Point mutations in a minibinder against a Glomeromycetes DUF559 domain-containing protein

The starting design is a 65-residue, three-helix minibinder that rests mainly its first two helices against strands and helices of the target, a DUF559 domain-containing protein from Glomeromycetes. All structures and binding effects described here are computed predictions, not measurements.

Target: MSSDLKVLITELEAKITDEKARFEIAKEILNEEPIIEYRPPFLNGLELDAFFQKYQIALEVQGAQHRFHSTSWYKDVKKLEDIVNRDRQKRCICLDNGIFLLEVWYDQNPEIVIPERIRKIKEFVNQASKSFDFL

Starting design: MTIAEIIRKIKEFARRHLSSGSDDAQALLEAADELYDALSQGDSDEQIRELARLQEEYIQRLKRQ

Co-folded model of the target and the binder:
């Protein structure tokens, strides 16, 4: 197993641990208990890390595998393409089902990023709601 | 209404204009998808503002048709 792959595996395992900390931050801000590892039929086998049903927001923690621009062996390129395609499918399906997919990165400070992102989401909704009453 | 619901309504509005052969309707569909992705991924405020501006511009163009 290449050293790049070992680094990726280690980072994915750390992601699982950090996900729970991030879920608690979002839970406190939204005042809602999330559904962890939500796998509804409309996702066709994909899952959402945490789903806040009242807000229709899913929190997804992104790991190094989504930024990885390693010089790629053919096998590594194919694997990265599969990840990117799955991420696009998940966003598309979520949008079609009225779910906002909030992606945060494993290396961002969750105590800063998550409150800021949720606040921006609320501001955007408020502003856009005023605009669409006219349509 | 959530962000996703707002963007879905914008896409529905754009789809209603596709039958007229409007390039603006297709551009609005693409801008709406890009805006969802940018908001979802936490792209820069500058990019989000530009995508929102493009989306609004295409909405206004379609309303004038």

Binder I3, L35 and L39 cover a hydrophobic patch formed by target F100, I121 and F124. Beside it, binder Y36 and S40 hydrogen-bond to the target backbone between I99 and E103. Binder D37 and D45 form salt bridges with target R91 and K120, respectively. Each candidate below is made from the template, the best design so far, and residues belong to the binder unless assigned to the target.

(1) Y36Q replaces a helix 2 tyrosine that lies against target R91, L95 and F100 and hydrogen-bonds to the target backbone at I99 and L101. The candidate is a far poorer predicted binder. It cannot be placed reliably on the target, suggesting that a flexible amide cannot stand in for the ring.

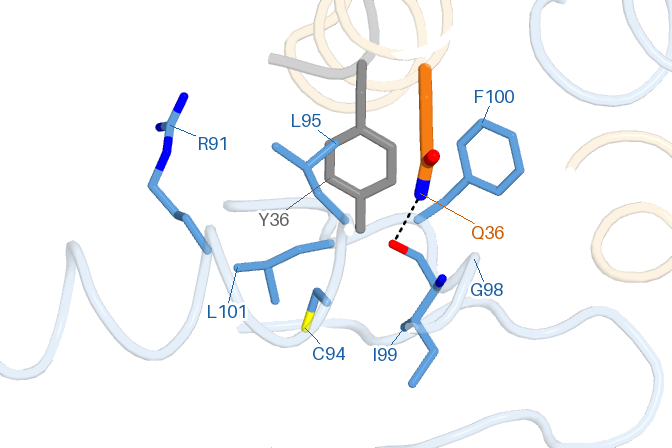
Y36Q near target R91, L95 and F100, with the old side chain gray, the new one orange and target residues blue. Each close-up shows one of several predicted models, with close polar atoms joined by dashes; a bond that most other predictions lack is treated as absent in the text.

(2) A4D puts a carboxylate in helix 1, where alanine touches target G98 and I99. This gives a poorer predicted binder. D4 touches only target G98, and R8 loses contact with target D96. A larger, charged group probably fits badly so close to the target's loop.

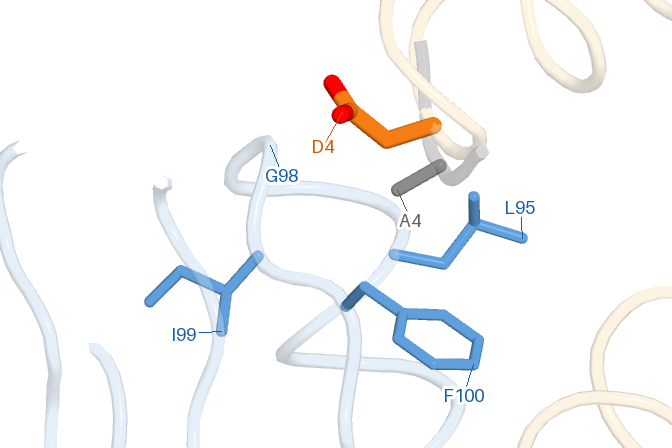
A4D beside target G98, I99 and F100.

(3) Y36F removes the hydroxyl through which the tyrosine bonds to the target backbone. Predicted binding is about the same. F36 loses those bonds but still rests on target R91, L95 and F100, so the ring appears to matter more than the hydroxyl. The template keeps tyrosine.

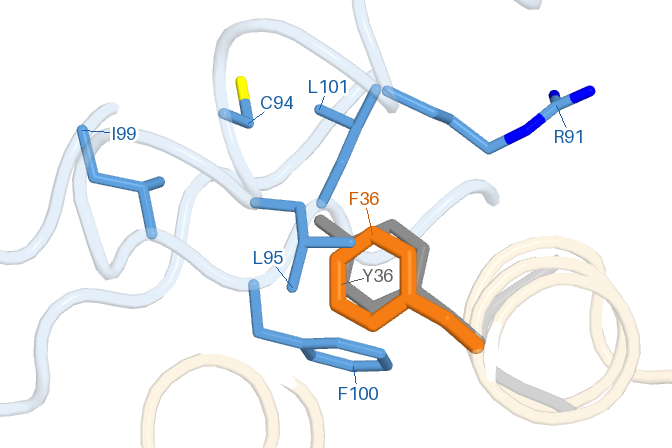
Y36F with target R91, L95, F100 and L101.

(4) S40T adds a methyl to a helix 2 serine that touches target F100 and hydrogen-bonds to target L101, E103 and R117. The result is a much poorer predicted binder. T40 presses on target R91, L101 and E103 but loses target F100 and R117. Branching next to the backbone may shift the helix in this close fit.

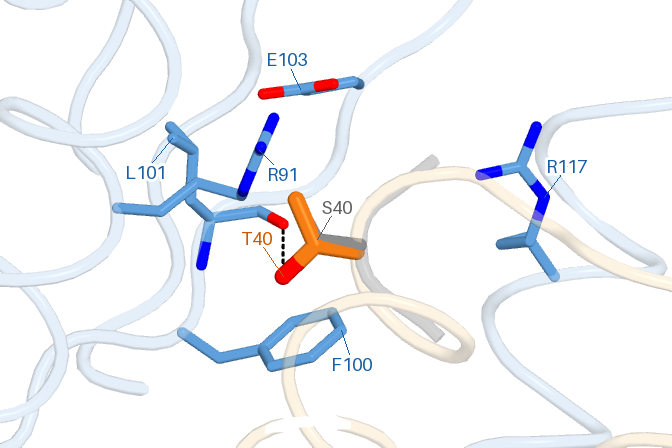
S40T among target R91, L101, E103 and R117.

(5) S40F places an aromatic ring where the same serine meets the target strand from F100 to E103. This candidate is also a far poorer predicted binder. No dependable binding arrangement emerges, probably because the ring has too little room.

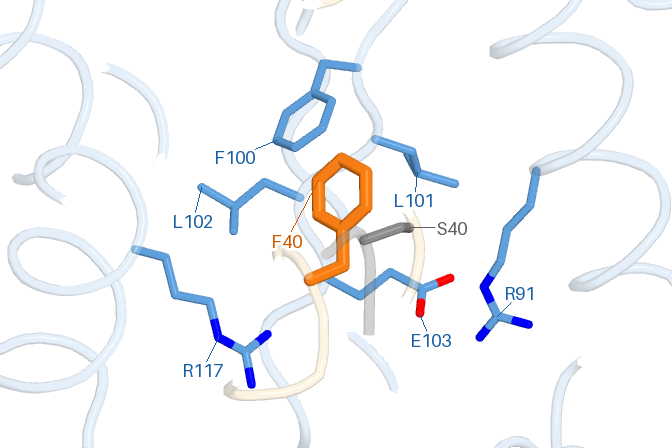
S40F near target F100, L101, L102 and E103.

(6) L39G removes a helix 2 side chain seated on target F100 and F124. Predicted binding is much poorer. Glycine only grazes the target, and S40 also loses target F100. Lost hydrophobic burial is the likely cause, perhaps compounded by glycine's tendency to destabilize helices.

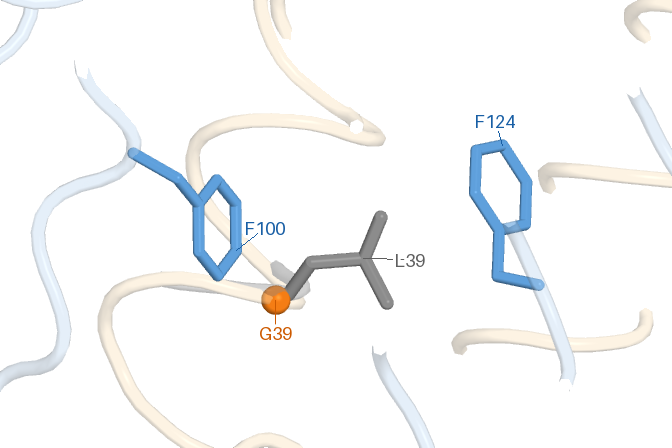
L39G opposite target F100 and F124.

(7) E56V changes a helix 3 glutamate that makes no consistent contact with the target. The candidate is a better predicted binder and becomes the template. Both V56 and Q55 now meet target F132, whose ring presumably prefers a nonpolar neighbor to a carboxylate.

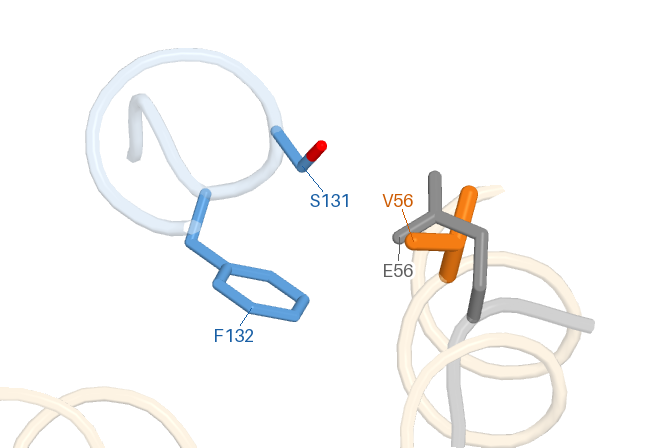
E56V beside target S131 and F132.

(8) I3Y enlarges a helix 1 residue nestled among target F100, I121, F124 and V125. A far poorer predicted binder results. Its position on the target is uncertain, and the hollow is probably too tight for a long ring with a polar tip.

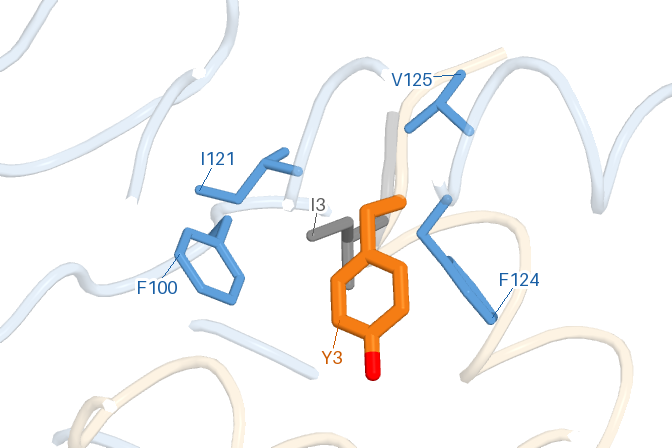
I3Y among target F100, I121, F124 and V125.

(9) I10Y alters a helix 1 residue that touches target F132 and F134. Predicted binding is essentially unchanged, and the template stays. Y10 meets target L135, while target F132 trades Q55, V56 and I59 for M1 and K9. The gains and losses along this target loop may cancel.

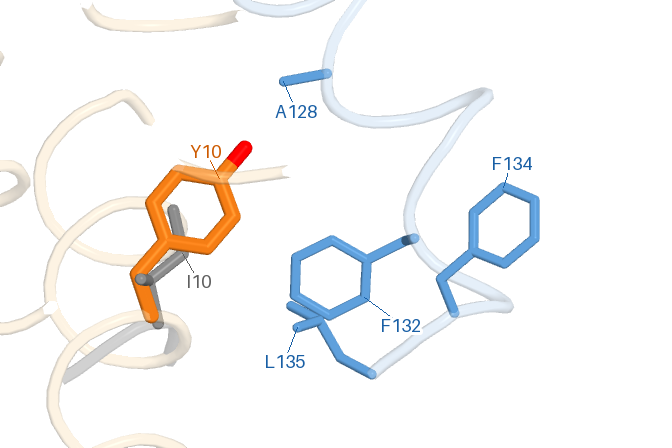
I10Y near target F132, F134 and L135.

(10) L35A shortens a helix 2 leucine whose one partner is target F124. It makes a much poorer predicted binder. Alanine scarcely reaches the ring, likely leaving a gap in the interface, and the binder's own core may also suffer.

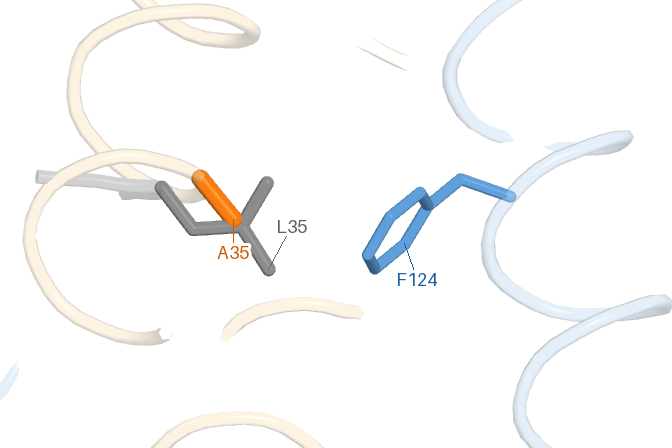
L35A facing target F124.

(11) S40D introduces an acid at the serine that touches target F100 and bonds to target L101, E103 and R117. This is a better predicted binder, and the mutation joins E56V in the template. D40 hydrogen-bonds to the backbone of target E103 and keeps its own backbone bond to target R117. Elsewhere, I7 gains target F100, and target K120 exchanges its salt bridge with D45 for a bond to the G42 backbone. A short hydrogen-bond acceptor without threonine's branch or phenylalanine's bulk seems to suit the site, despite the nearby negative charge of target E103.

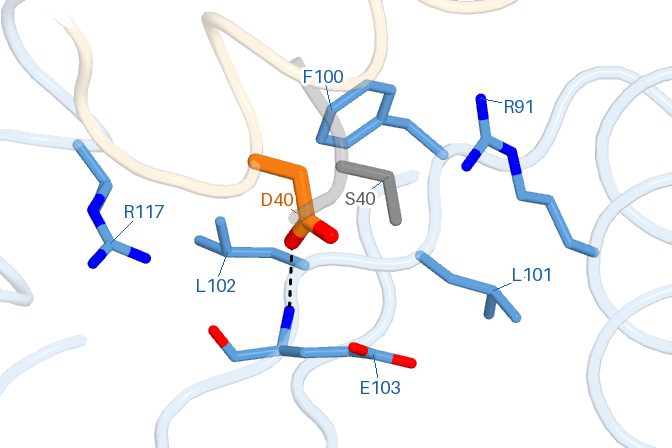
S40D with target L101, E103 and R117.

(12) I6K puts a charge in helix 1, where isoleucine covers target F124, V125 and A128. The candidate is a far poorer predicted binder. K6 lies along target V125, S129 and F132, leaving the other two former partners. Helix 3 gains contacts, but these apparently cannot offset the lost nonpolar fit.

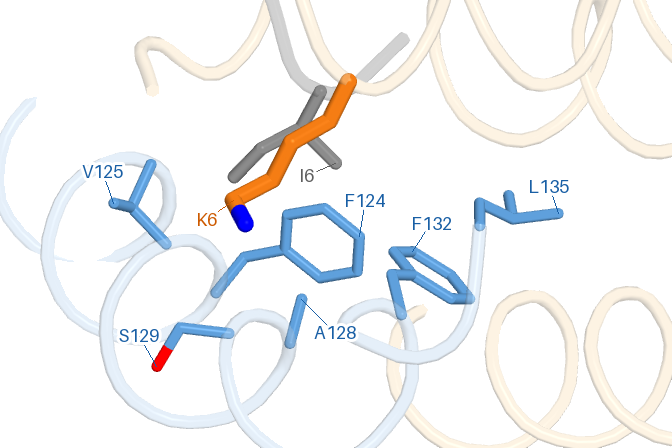
I6K near target F124, V125, S129 and F132.

(13) A52H enlarges a helix 3 alanine resting on target F124. It yields a comparable predicted binder and is not retained. H52 keeps that contact, reaches target Q127 and hydrogen-bonds to target S131, while I6 loses target F124. There seems to be room here, though the added contacts bring no net gain.

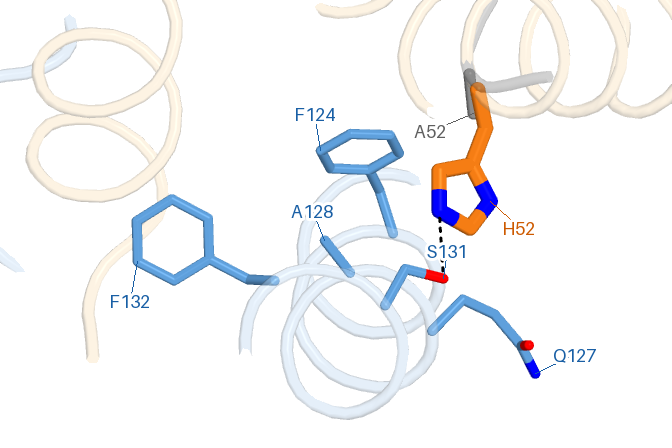
A52H beside target F124, Q127 and S131.

(14) Y36E substitutes an acid for the ring that lies on target R91, L95 and F100. Predicted binding is far poorer. As with glutamine, no reliable complex is obtained, which supports a need for aromatic packing even with a target arginine nearby.

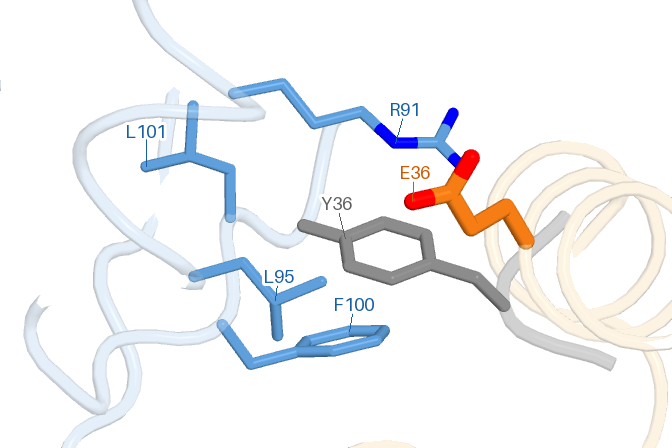
Y36E, overlaid on the template's pose, with target R91, L95 and F100.

(15) A27G removes a methyl from a helix 2 position with no persistent target contact. Predicted binding hardly changes, and the template keeps alanine. Glycine likewise stays clear of the target, which probably explains the tolerance.

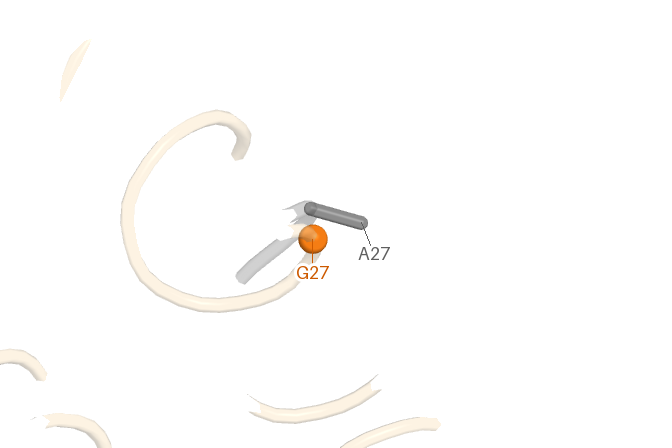
A27G, with no target residue close enough to be drawn.

(16) I3V trims the isoleucine set among target F100, I121, F124 and V125. The candidate is a similar predicted binder and is not carried forward. V3 loses only target V125, so the hollow appears to accept a slightly smaller aliphatic group far more readily than tyrosine.

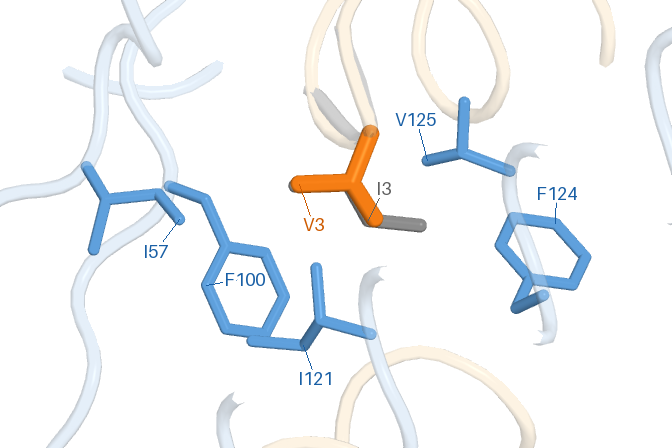
I3V among target F100, I121, F124 and V125.

(17) S44Q lengthens a serine in the loop before helix 3 that only brushes target K120. The outcome is a much poorer predicted binder. It has no well-defined placement, which the serine's slight contact does not explain. One possibility is that serine caps the start of helix 3 and steadies the loop.

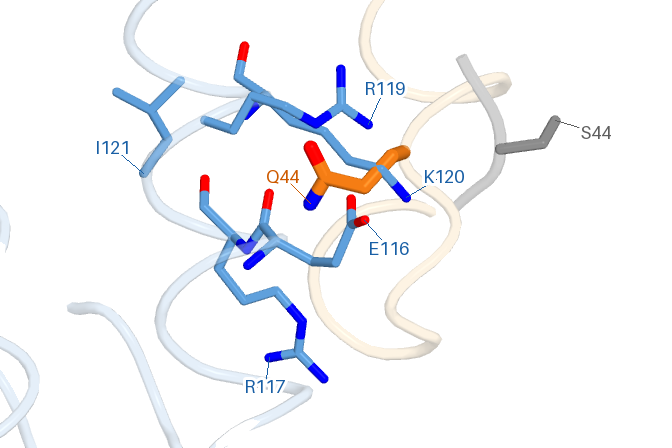
S44Q, overlaid on the template's pose, near target R117, R119 and K120.

(18) D45W replaces a helix 3 aspartate that forms a salt bridge with target R119 and lies near the like-charged target E123. This candidate is a poorer predicted binder. W45 rests on target K120 and E123, but the salt bridge is gone, and L39 and I48 lose target K120. The indole may displace more useful interactions than it adds.

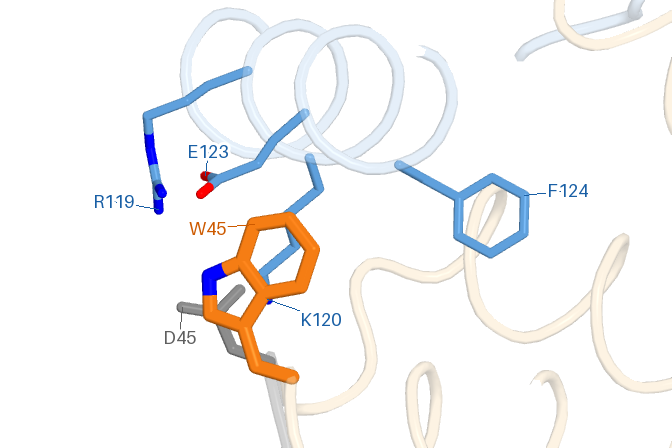
D45W beside target R119, K120 and E123.

The best design overall is candidate 11, which carries E56V and S40D. It is a far better predicted binder than the starting design, and its interface is modelled with confidence.

Final design: MTIAEIIRKIKEFARRHLSSGSDDAQALLEAADELYDALDQGDSDEQIRELARLQVEYIQRLKRQ

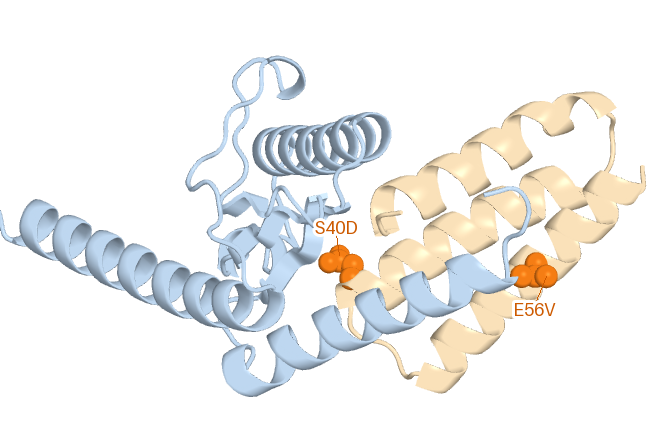
The final complex, with the target pale blue, the binder pale orange and the side chains of D40 and V56 as orange spheres.

The predictions favor a binder that covers target F100, I121, F124 and V125 with well-fitted aliphatic side chains: isoleucine or valine at position 3, isoleucine at 6, and leucine at 35 and 39. They also favor tyrosine or phenylalanine at 36 against target R91, L95 and F100, aspartate at 40 to bond with the backbone of target E103, and valine at 56 against target F132. Alanine at 4, serine at 44 and aspartate at 45 are best kept, although each is compared with only one alternative. Positions 10, 27 and 52 tolerate the mutations tried. For predicted binding, the changes to avoid are shrinking the two leucines, placing large rings at 3, 40 or 45, using threonine at 40, introducing charge at 4 or 6, and replacing the ring at 36 with a flexible polar side chain.